User: The target is a transcription elongation factor of the GreA/GreB family.

Target sequence: MTKAHLLALILARLEANLALARHAAQTAHEAATHEENIAENKYDTLGLEAAYLAAGQARRVEEIRRALSLYQNLQLRPFDAGRGIQLTALVRLVDGQDEEQTLFLGPDAAGLKVQDGDRPVMVITPHSPLGQRLLGRGEGDEIELTLAGVRQRYEVLQVS

Starting minibinder: MSPERKEELRLLAFRMFKLKIKMAMNQPDPKGMREVEREVSKLTGEERALYDAFLMESFEEFPKVL

In silico complex, binder last:
């Protein structure tokens, strides 16, 4: 997989997620306005709950729009072993149980998953604990992260 | 409950968490899932409650490290 192909998959996934979020936000908005038009004391709390849902969906739409903008303007960098892992690195890790995972160090959308054939890729960010441990590292390096009280050790197998 | 048993429950919950993440990443491990589910089915009372809390902790902390 080239990083240019991966970026195209990320953009496509973000565009699909935005469309879904916009539809969800519109549905919540219609429910909120419908409940106001019913105008009964029995439904006053339901209208407030629908309004909170609509606001949460609108926030989600704006979060995805921001991520999409960042990725649309993202310039991919080739891996430079002298600098180690930096933004736009594609990193393959293995844990102590021989489980491999592939991560893309992106500017936003932490946790986003894309699939290229048989290989899933998860987006992480450089400001996060995992991203911070990877910055500056290279192939063959080991890192540690404690998650929910469990110490995880990873080896960097490949960077591109 | 002993510290050793608590650690066993934490590790069991973490293994369930990893299996669920693998499923979400389209890399399911049905044999591993059945093995963990069998062990979880044996838990009752305080042990099940602690396992559930550890599992929830894993899900809550995972996004924070990404």
């Amino acid at each position: 997989m080239t990083k240019a192909h991966l970026l195209a998959l990320i953009l496509a996934r973000l565009e699909a997620n935005l469309a879904l979020a916009r539809h969800a936000a519109q549905t919540a908005h219609e429910a909120a306005t419908h409940e106001e038009n019913i105008a009964e004391n029995k439904y006053d709390t339901l209208g407030l709950e629908a309004a909170y849902l609509a606001a949460g969906q609108a926030r989600r739409v704006e979060e995805i729009r921001r991520a999409l903008s960042l990725y649309q303007n993202l310039q991919l960098r080739p891996f430079d072993a002298g600098r180690g892992i930096q933004l736009t690195a594609l990193v393959r890790l293995v844990d102590g149980q021989d489980e491999e995972q592939t991560l893309f160090l992106g500017p936003d959308a932490a946790g986003l998953k894309v699939q290229d054939g048989d290989r899933p890729v998860m987006v992480i960010t450089p400001h996060s604990p995992l991203g911070q441990r990877l910055l500056g590292r290279g192939e063959g390096d080991e890192i540690e992260l404690t998650l929910a009280g469990v110490r995880q050790r990873y080896e960097v197998l490949q960077v591109s | 409950m002993s510290p050793e048993r608590k650690e066993e429950l934490r590790l069991l919950a973490f293994r369930m968490f990893k299996l669920k993440i693998k499923m979400a990443m389209n890399q399911p491990d049905p044999k591993g899932m059945r093995e963990v589910e069998r062990e979880v089915s044996k838990l009752t009372g305080e042990e099940r409650a602690l396992y559930d809390a550890f599992l929830m902790e894993s899900f809550e902390e995972f996004p924070k490290v990404l």

Expert: Every structure described here, and every gain, loss or lack of change in binding, is computed rather than measured.

User: The starting design is the current lead. True or false: with a substitution of glutamate 61 to isoleucine, the binder no longer binds as well.

Expert: True, it is predicted to bind far less well. Glu61, in the binder's third helix, rests against target Ala148 and hydrogen bonds to its backbone. Isoleucine's side chain cannot form that bond, which may be why this candidate has no reliable placement on the target.

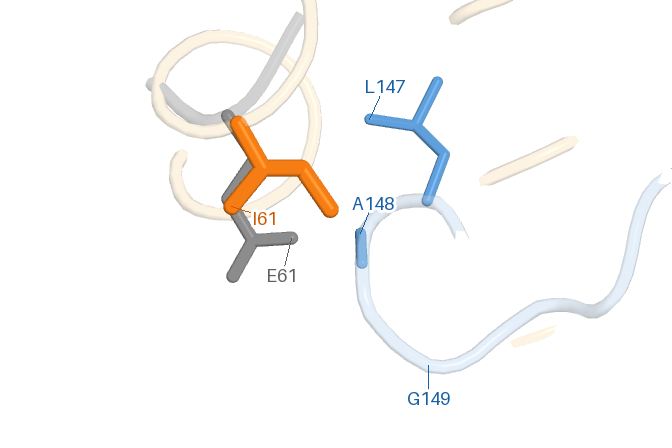
Glutamate 61 to isoleucine, overlaid on the earlier pose, with the old side chain gray, the new one orange, and target Leu147, Ala148 and Gly149 blue. Only one of the repeated predictions is pictured each time, with dashes for its possible hydrogen bonds; some don't hold up in repeat predictions, and the text doesn't count them.

User: Is it true, as my colleague thinks, that changing leucine 66 to alanine gives poorer binding than the current lead?

Expert: Yes, the predicted loss is large. Leu66, the binder's last residue, nestles against target Met122 and Ile124, while its backbone hydrogen bonds to target Thr125 and Ser128. With alanine, the binding mode becomes uncertain. The larger hydrophobic side chain probably holds the tail where those bonds can form.

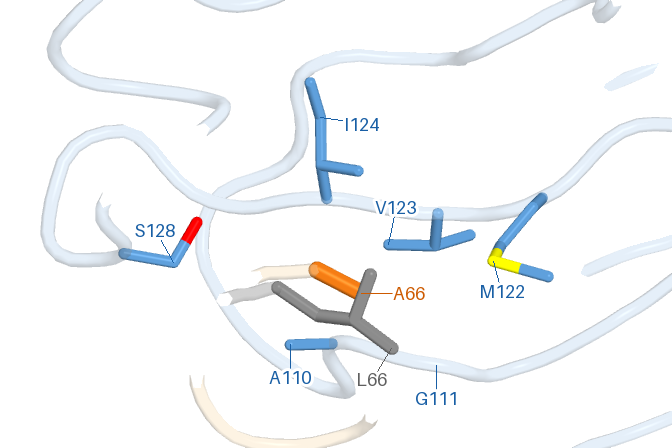
Leucine 66 to alanine, near target Met122, Ile124 and Ser128.

User: Determine whether binding rises after changing leucine 66 to glutamine.

Expert: No, predicted binding falls sharply, and no dependable complex emerges. Glutamine has more bulk than alanine, but would bring a polar amide to target Met122 and Ile124. Together, the two candidates suggest that this position needs both size and hydrophobicity, so Leu66 stays.

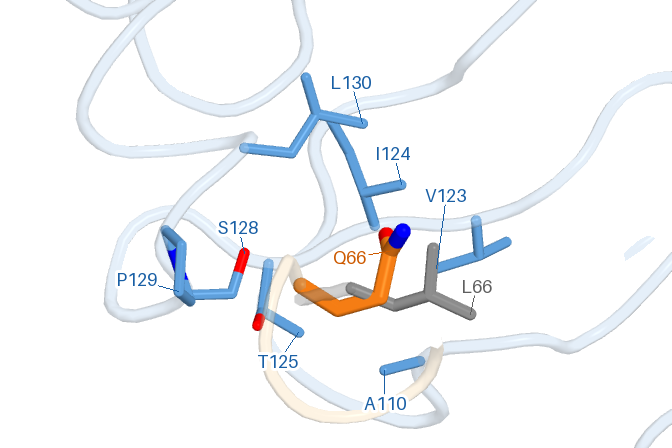
Leucine 66 to glutamine, overlaid on the earlier pose beside target Ile124, Thr125 and Ser128.

User: Is the binder improved by changing alanine 24 to glutamate?

Expert: It appears so: predicted binding is stronger. Ala24, in the binder's first helix, hydrogen bonds to target Lys113 through its backbone. Glutamate instead forms a salt bridge with that lysine, and this pairing of opposite charges likely explains the gain. This candidate becomes the current lead.

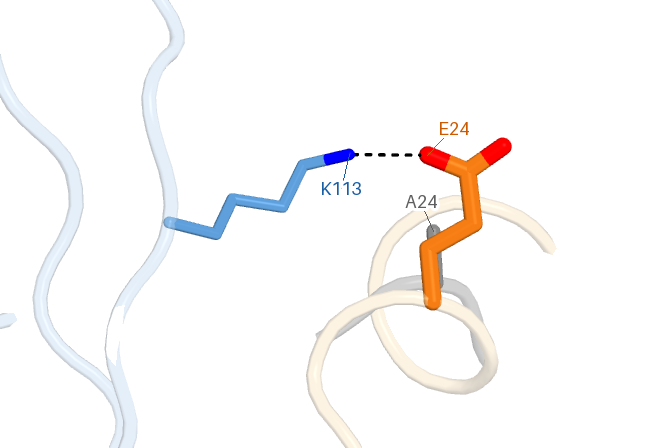
Alanine 24 to glutamate, beside target Lys113.

User: True or false: changing glutamate 61 to aspartate makes a weaker binder.

Expert: True, it is predicted to be much weaker. In the current lead, Glu61 only grazes target Leu147 and Ala148, yet with aspartate the binder cannot be placed with confidence. The charge is the same, so the shorter reach or aspartate's poorer fit in helices may matter. Such light contacts do not explain the size of the loss.

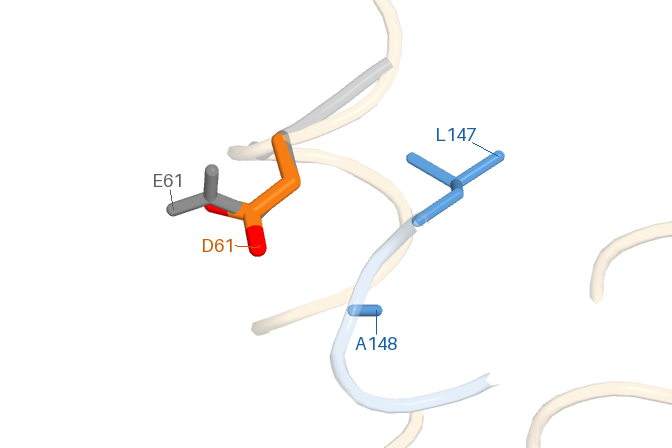
Glutamate 61 to aspartate, near target Leu147 and Ala148.

User: How does the serine 58 to alanine candidate stack up against the current lead?

Expert: Ahead of it in predicted binding. Ser58, in the binder's third helix, brushes target Ala148. Alanine lightly touches both that residue and target Leu147, and binder Glu61 settles against target Ala148 again. Alanine favors helices and may better suit this nonpolar patch. The current lead now carries Glu24 and Ala58.

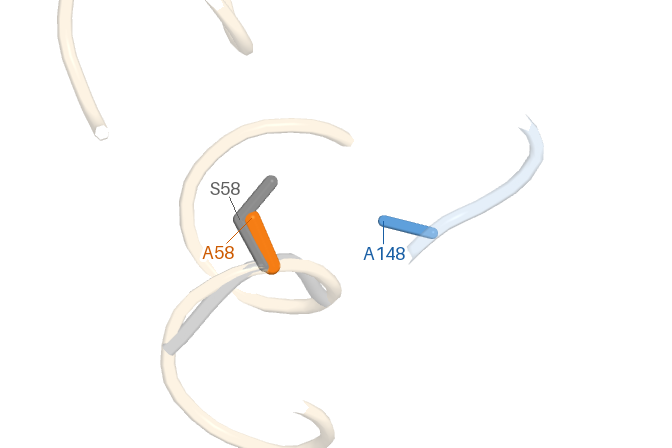
Serine 58 to alanine, beside target Ala148.

User: True or false: after changing phenylalanine 17 to isoleucine, the binder no longer matches the current lead.

Expert: True, it is expected to bind far less well. Phe17, in the binder's first helix, lies against target Leu147, whereas the isoleucine candidate finds no convincing bound arrangement. Hydrophobicity alone seems insufficient, perhaps because a side chain branched near the backbone fits differently from a flat ring.

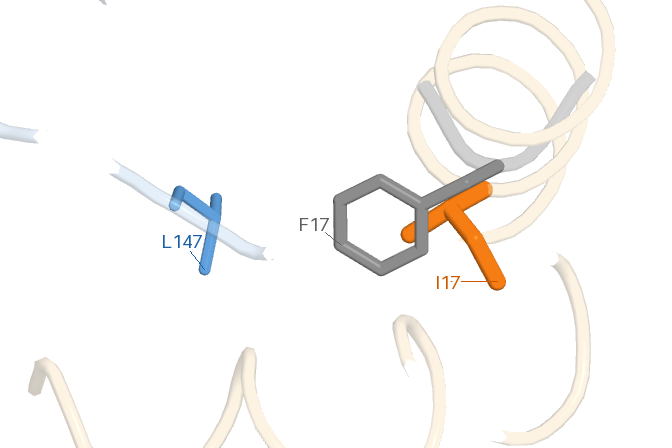
Phenylalanine 17 to isoleucine, beside target Leu147.

User: My colleague thinks changing phenylalanine 14 to isoleucine weakens binding. Is that so?

Expert: Yes, modelled binding is much poorer. Phe14, in the binder's first helix, covers target Leu147, Val150 and Gln152, while isoleucine reaches only the first two. Binder Lys18 switches its hydrogen bond from target Gln97 to Gln152, binder Phe62 gains contact with target Leu147, and binder Glu61 loses its packing against target Ala148. The broad ring may help seat the surrounding interface.

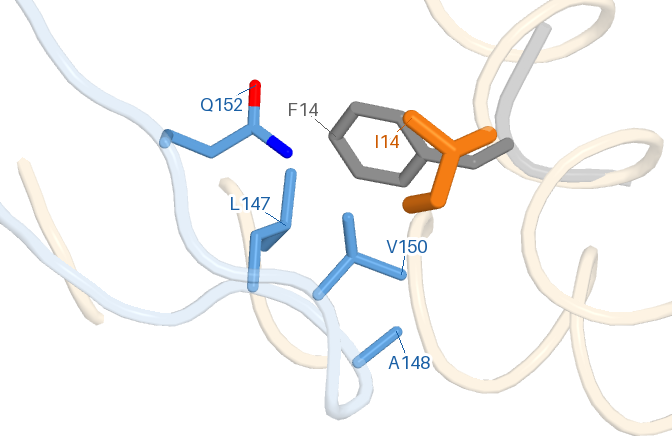
Phenylalanine 14 to isoleucine, among target Leu147, Ala148, Val150 and Gln152.

User: Determine whether binding rises after changing glutamate 24 to alanine.

Expert: No, computed binding falls steeply. This reversal trades the salt bridge to target Lys113 for the original backbone hydrogen bond. It supports the idea that the charge pair matters, even with Ala58 in the binder, and Glu24 is kept.

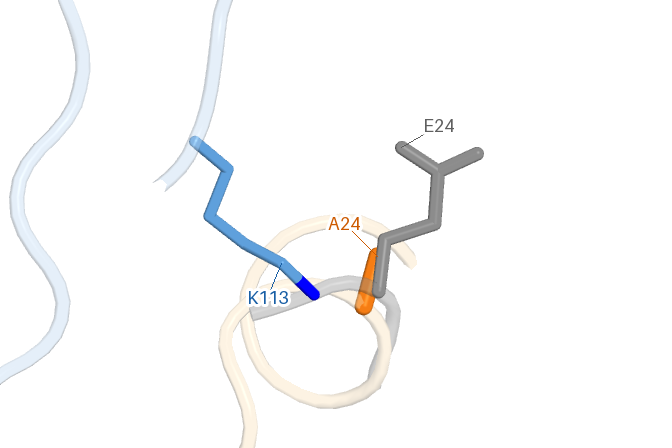
Glutamate 24 to alanine, beside target Lys113.

User: Is the binder improved by changing phenylalanine 62 to isoleucine?

Expert: It appears not; predicted binding worsens greatly. Phe62, in the binder's third helix, presses against target Met122, and with isoleucine the docking becomes unreliable. Aromatic rings pair well with methionine's polarizable sulfur, an interaction that a smaller aliphatic side chain probably cannot replace.

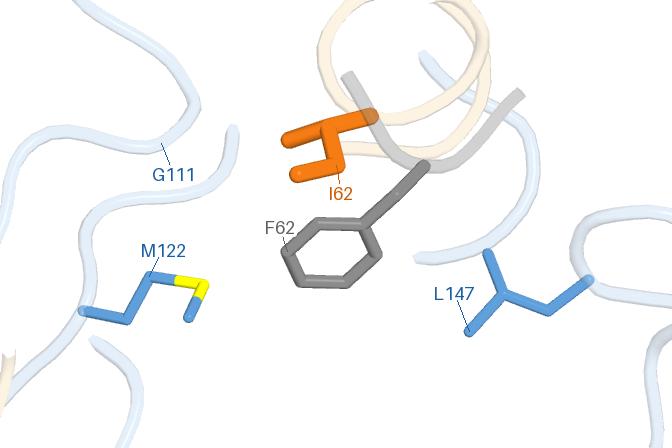
Phenylalanine 62 to isoleucine, near target Gly111, Met122 and Leu147.

User: True or false: changing lysine 22 to leucine makes a weaker binder.

Expert: True, by a wide predicted margin. Lys22, in the binder's first helix, lies along target Glu99 and forms a salt bridge with it. Uncharged leucine makes only glancing contact. Binder Lys18 picks up a salt bridge to that glutamate, but apparently cannot compensate.

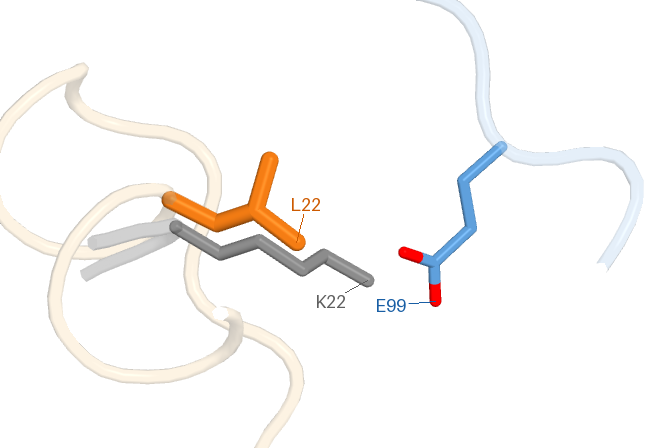
Lysine 22 to leucine, beside target Glu99.

User: How does the phenylalanine 17 to histidine candidate compare with the current lead?

Expert: Roughly level in predicted binding. Histidine only skims target Leu147, where phenylalanine makes fuller contact. Since isoleucine fares badly here, a flat aromatic ring may count for more than strong hydrophobicity. The current lead keeps Phe17.

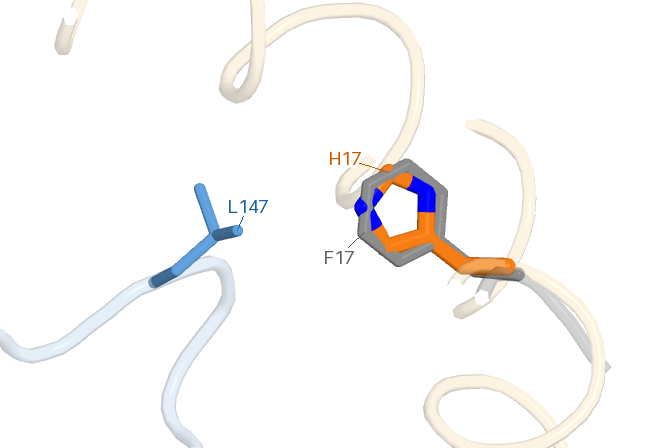
Phenylalanine 17 to histidine, beside target Leu147.

User: True or false: with a substitution of arginine 10 to phenylalanine, the binder no longer binds as well.

Expert: True, the computed drop is large. Arg10, in the binder's first helix, stretches across target Gly149 and Val150 and hydrogen bonds to the backbone of target Ala148. The phenylalanine candidate has no trustworthy bound position, plausibly because the ring lacks arginine's flexible reach and hydrogen bond donors.

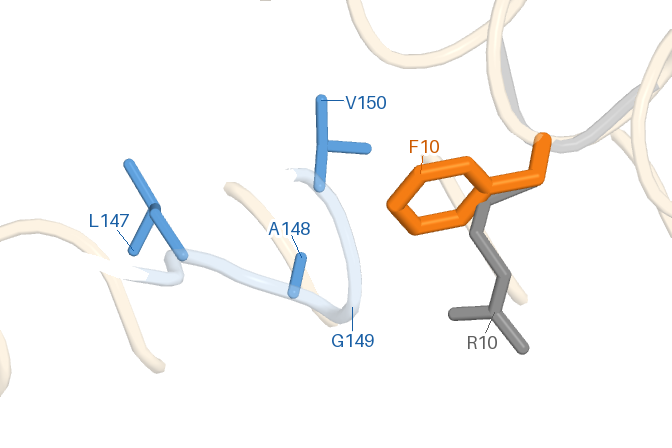
Arginine 10 to phenylalanine, overlaid on the earlier pose near target Ala148, Gly149 and Val150.

User: My colleague expects the lysine 22 to histidine candidate to bind more poorly than the current lead. What is your opinion?

Expert: The prediction agrees, and the loss is large. Histidine stays against target Glu99 but forms no salt bridge, and binder Lys18 again pairs with that glutamate. Histidine is mostly uncharged at neutral pH, so this result, like the one for leucine, points to a need for positive charge at position 22.

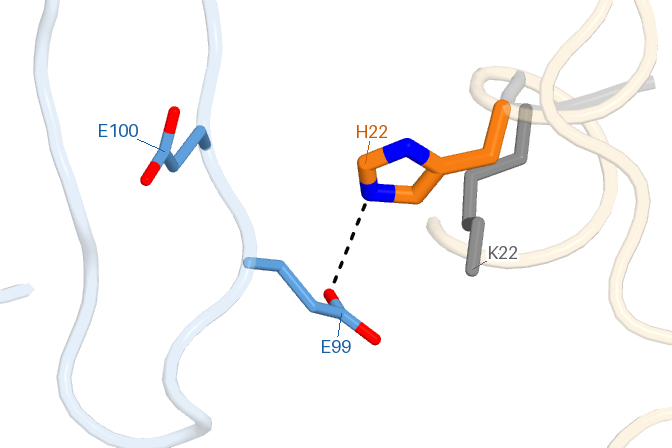
Lysine 22 to histidine, near target Glu99 and Glu100.

User: Determine whether binding rises after changing methionine 25 to tryptophan.

Expert: No, predicted binding stays flat. Met25, in the binder's first helix, sits against target Lys113, Pro120 and Met122. Tryptophan keeps those contacts, reaches target Val121, and hydrogen bonds through its backbone to target Gln115. There seems to be room for a large ring, but the added contacts bring no clear benefit, so Met25 stays.

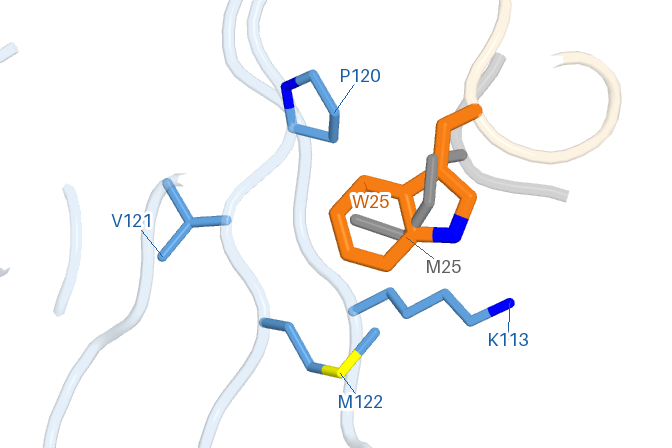
Methionine 25 to tryptophan, among target Lys113, Pro120, Val121 and Met122.

User: Is the binder improved by changing lysine 20 to glutamine?

Expert: It appears so; modelled binding strengthens. Position 20 is in the binder's first helix, but neither residue there makes lasting contact with the target, so contacts do not explain the gain. Removing a positive charge might help indirectly. Gln20 joins Glu24 and Ala58 in the current lead.

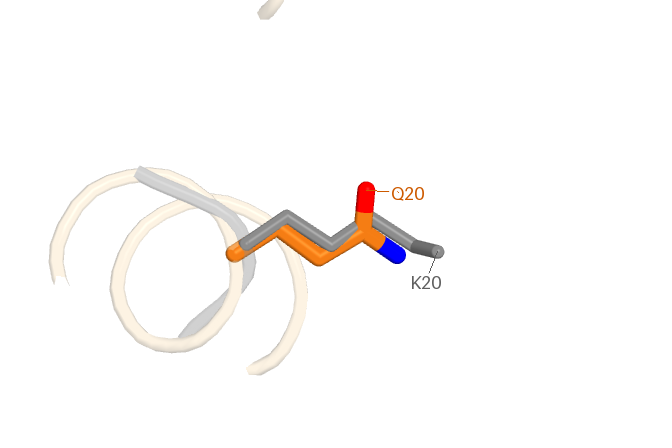
Lysine 20 to glutamine, with no target residue close enough to draw.

User: True or false: changing methionine 23 to glutamate makes a weaker binder.

Expert: False; predicted binding barely shifts. Neither side chain at this position in the first helix steadily engages the target. Unlike neighboring binder Glu24, the new glutamate finds no target partner, which suggests that placement of the charge matters. Met23 is retained.

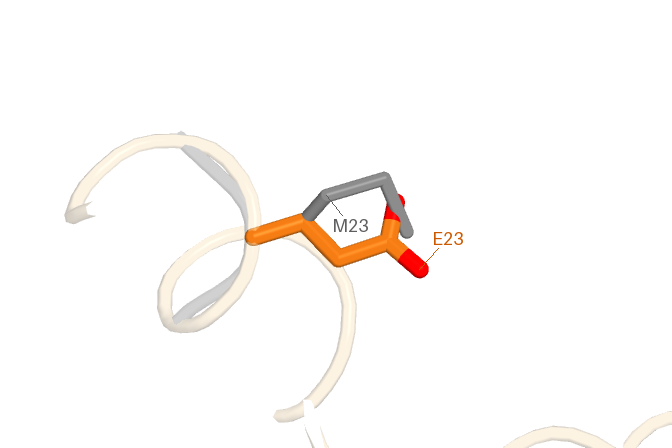
Methionine 23 to glutamate, with no target residue near enough to show.

User: How does the lysine 18 to aspartate candidate stack up against the current lead?

Expert: Far behind it in predicted binding. Lys18, in the binder's first helix, forms a salt bridge with target Asp95 and a hydrogen bond with target Gln97. Aspartate loses both and puts negative charge near target Asp95 and Glu99, where repulsion is likely. Binder Lys22 now pairs with target Asp95, and binder Gln27 hydrogen bonds to the backbone of target Glu100, but these do not offset the loss.

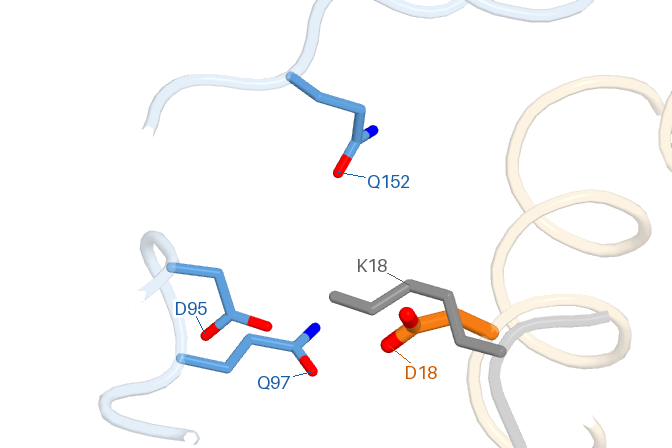
Lysine 18 to aspartate, near target Asp95, Gln97 and Gln152.

User: True or false: after changing threonine 44 to serine, the binder no longer binds as well as the current lead.

Expert: False; it is predicted to bind about as well. Position 44 lies in a binder loop, where neither residue has persistent target contact. The substitution keeps the hydroxyl and removes only a methyl group. It is not carried forward.

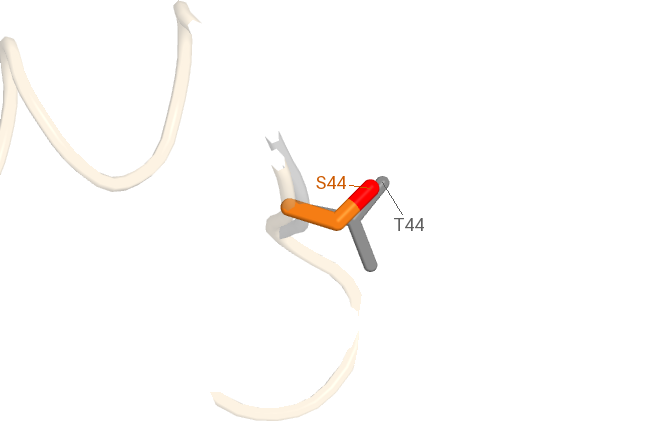
Threonine 44 to serine, with no target residue close enough to appear.

User: Which design is best overall?

Expert: The one combining lysine 20 to glutamine, alanine 24 to glutamate and serine 58 to alanine. It is predicted to bind far better than the starting design, and its interface is modelled with confidence.

Final sequence: MSPERKEELRLLAFRMFKLQIKMEMNQPDPKGMREVEREVSKLTGEERALYDAFLMEAFEEFPKVL

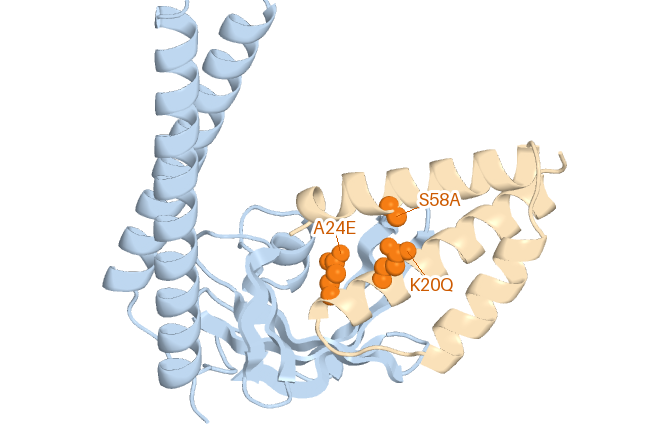
The whole final complex, with the target pale blue, the binder pale orange, and side chains that differ from the start as orange spheres.

User: What does this target want from a binder?

Expert: The predictions favor matched charges along the binder's first helix: Lys18 facing target Asp95 and Gln97, Lys22 facing target Glu99, and Glu24 facing target Lys113.

Around target Leu147 to Gln152, they favor a binder with arginine at 10, phenylalanine at 14, a flat ring at 17, alanine over serine at 58, and glutamate at 61. Target Met122 appears best served by binder Phe62 and Leu66, the latter also meeting target Ile124 while the tail's backbone hydrogen bonds to target Thr125, Ser128 and Leu130. Binder position 25 accepts methionine or tryptophan. Away from the contacts, glutamine is preferred to lysine at 20, for unclear reasons.

The predictions argue against replacing the interface phenylalanines with isoleucine, removing or reversing the paired charges, trading Arg10 or Glu61 for a hydrophobic residue, shortening Glu61, or making binder position 66 small or polar.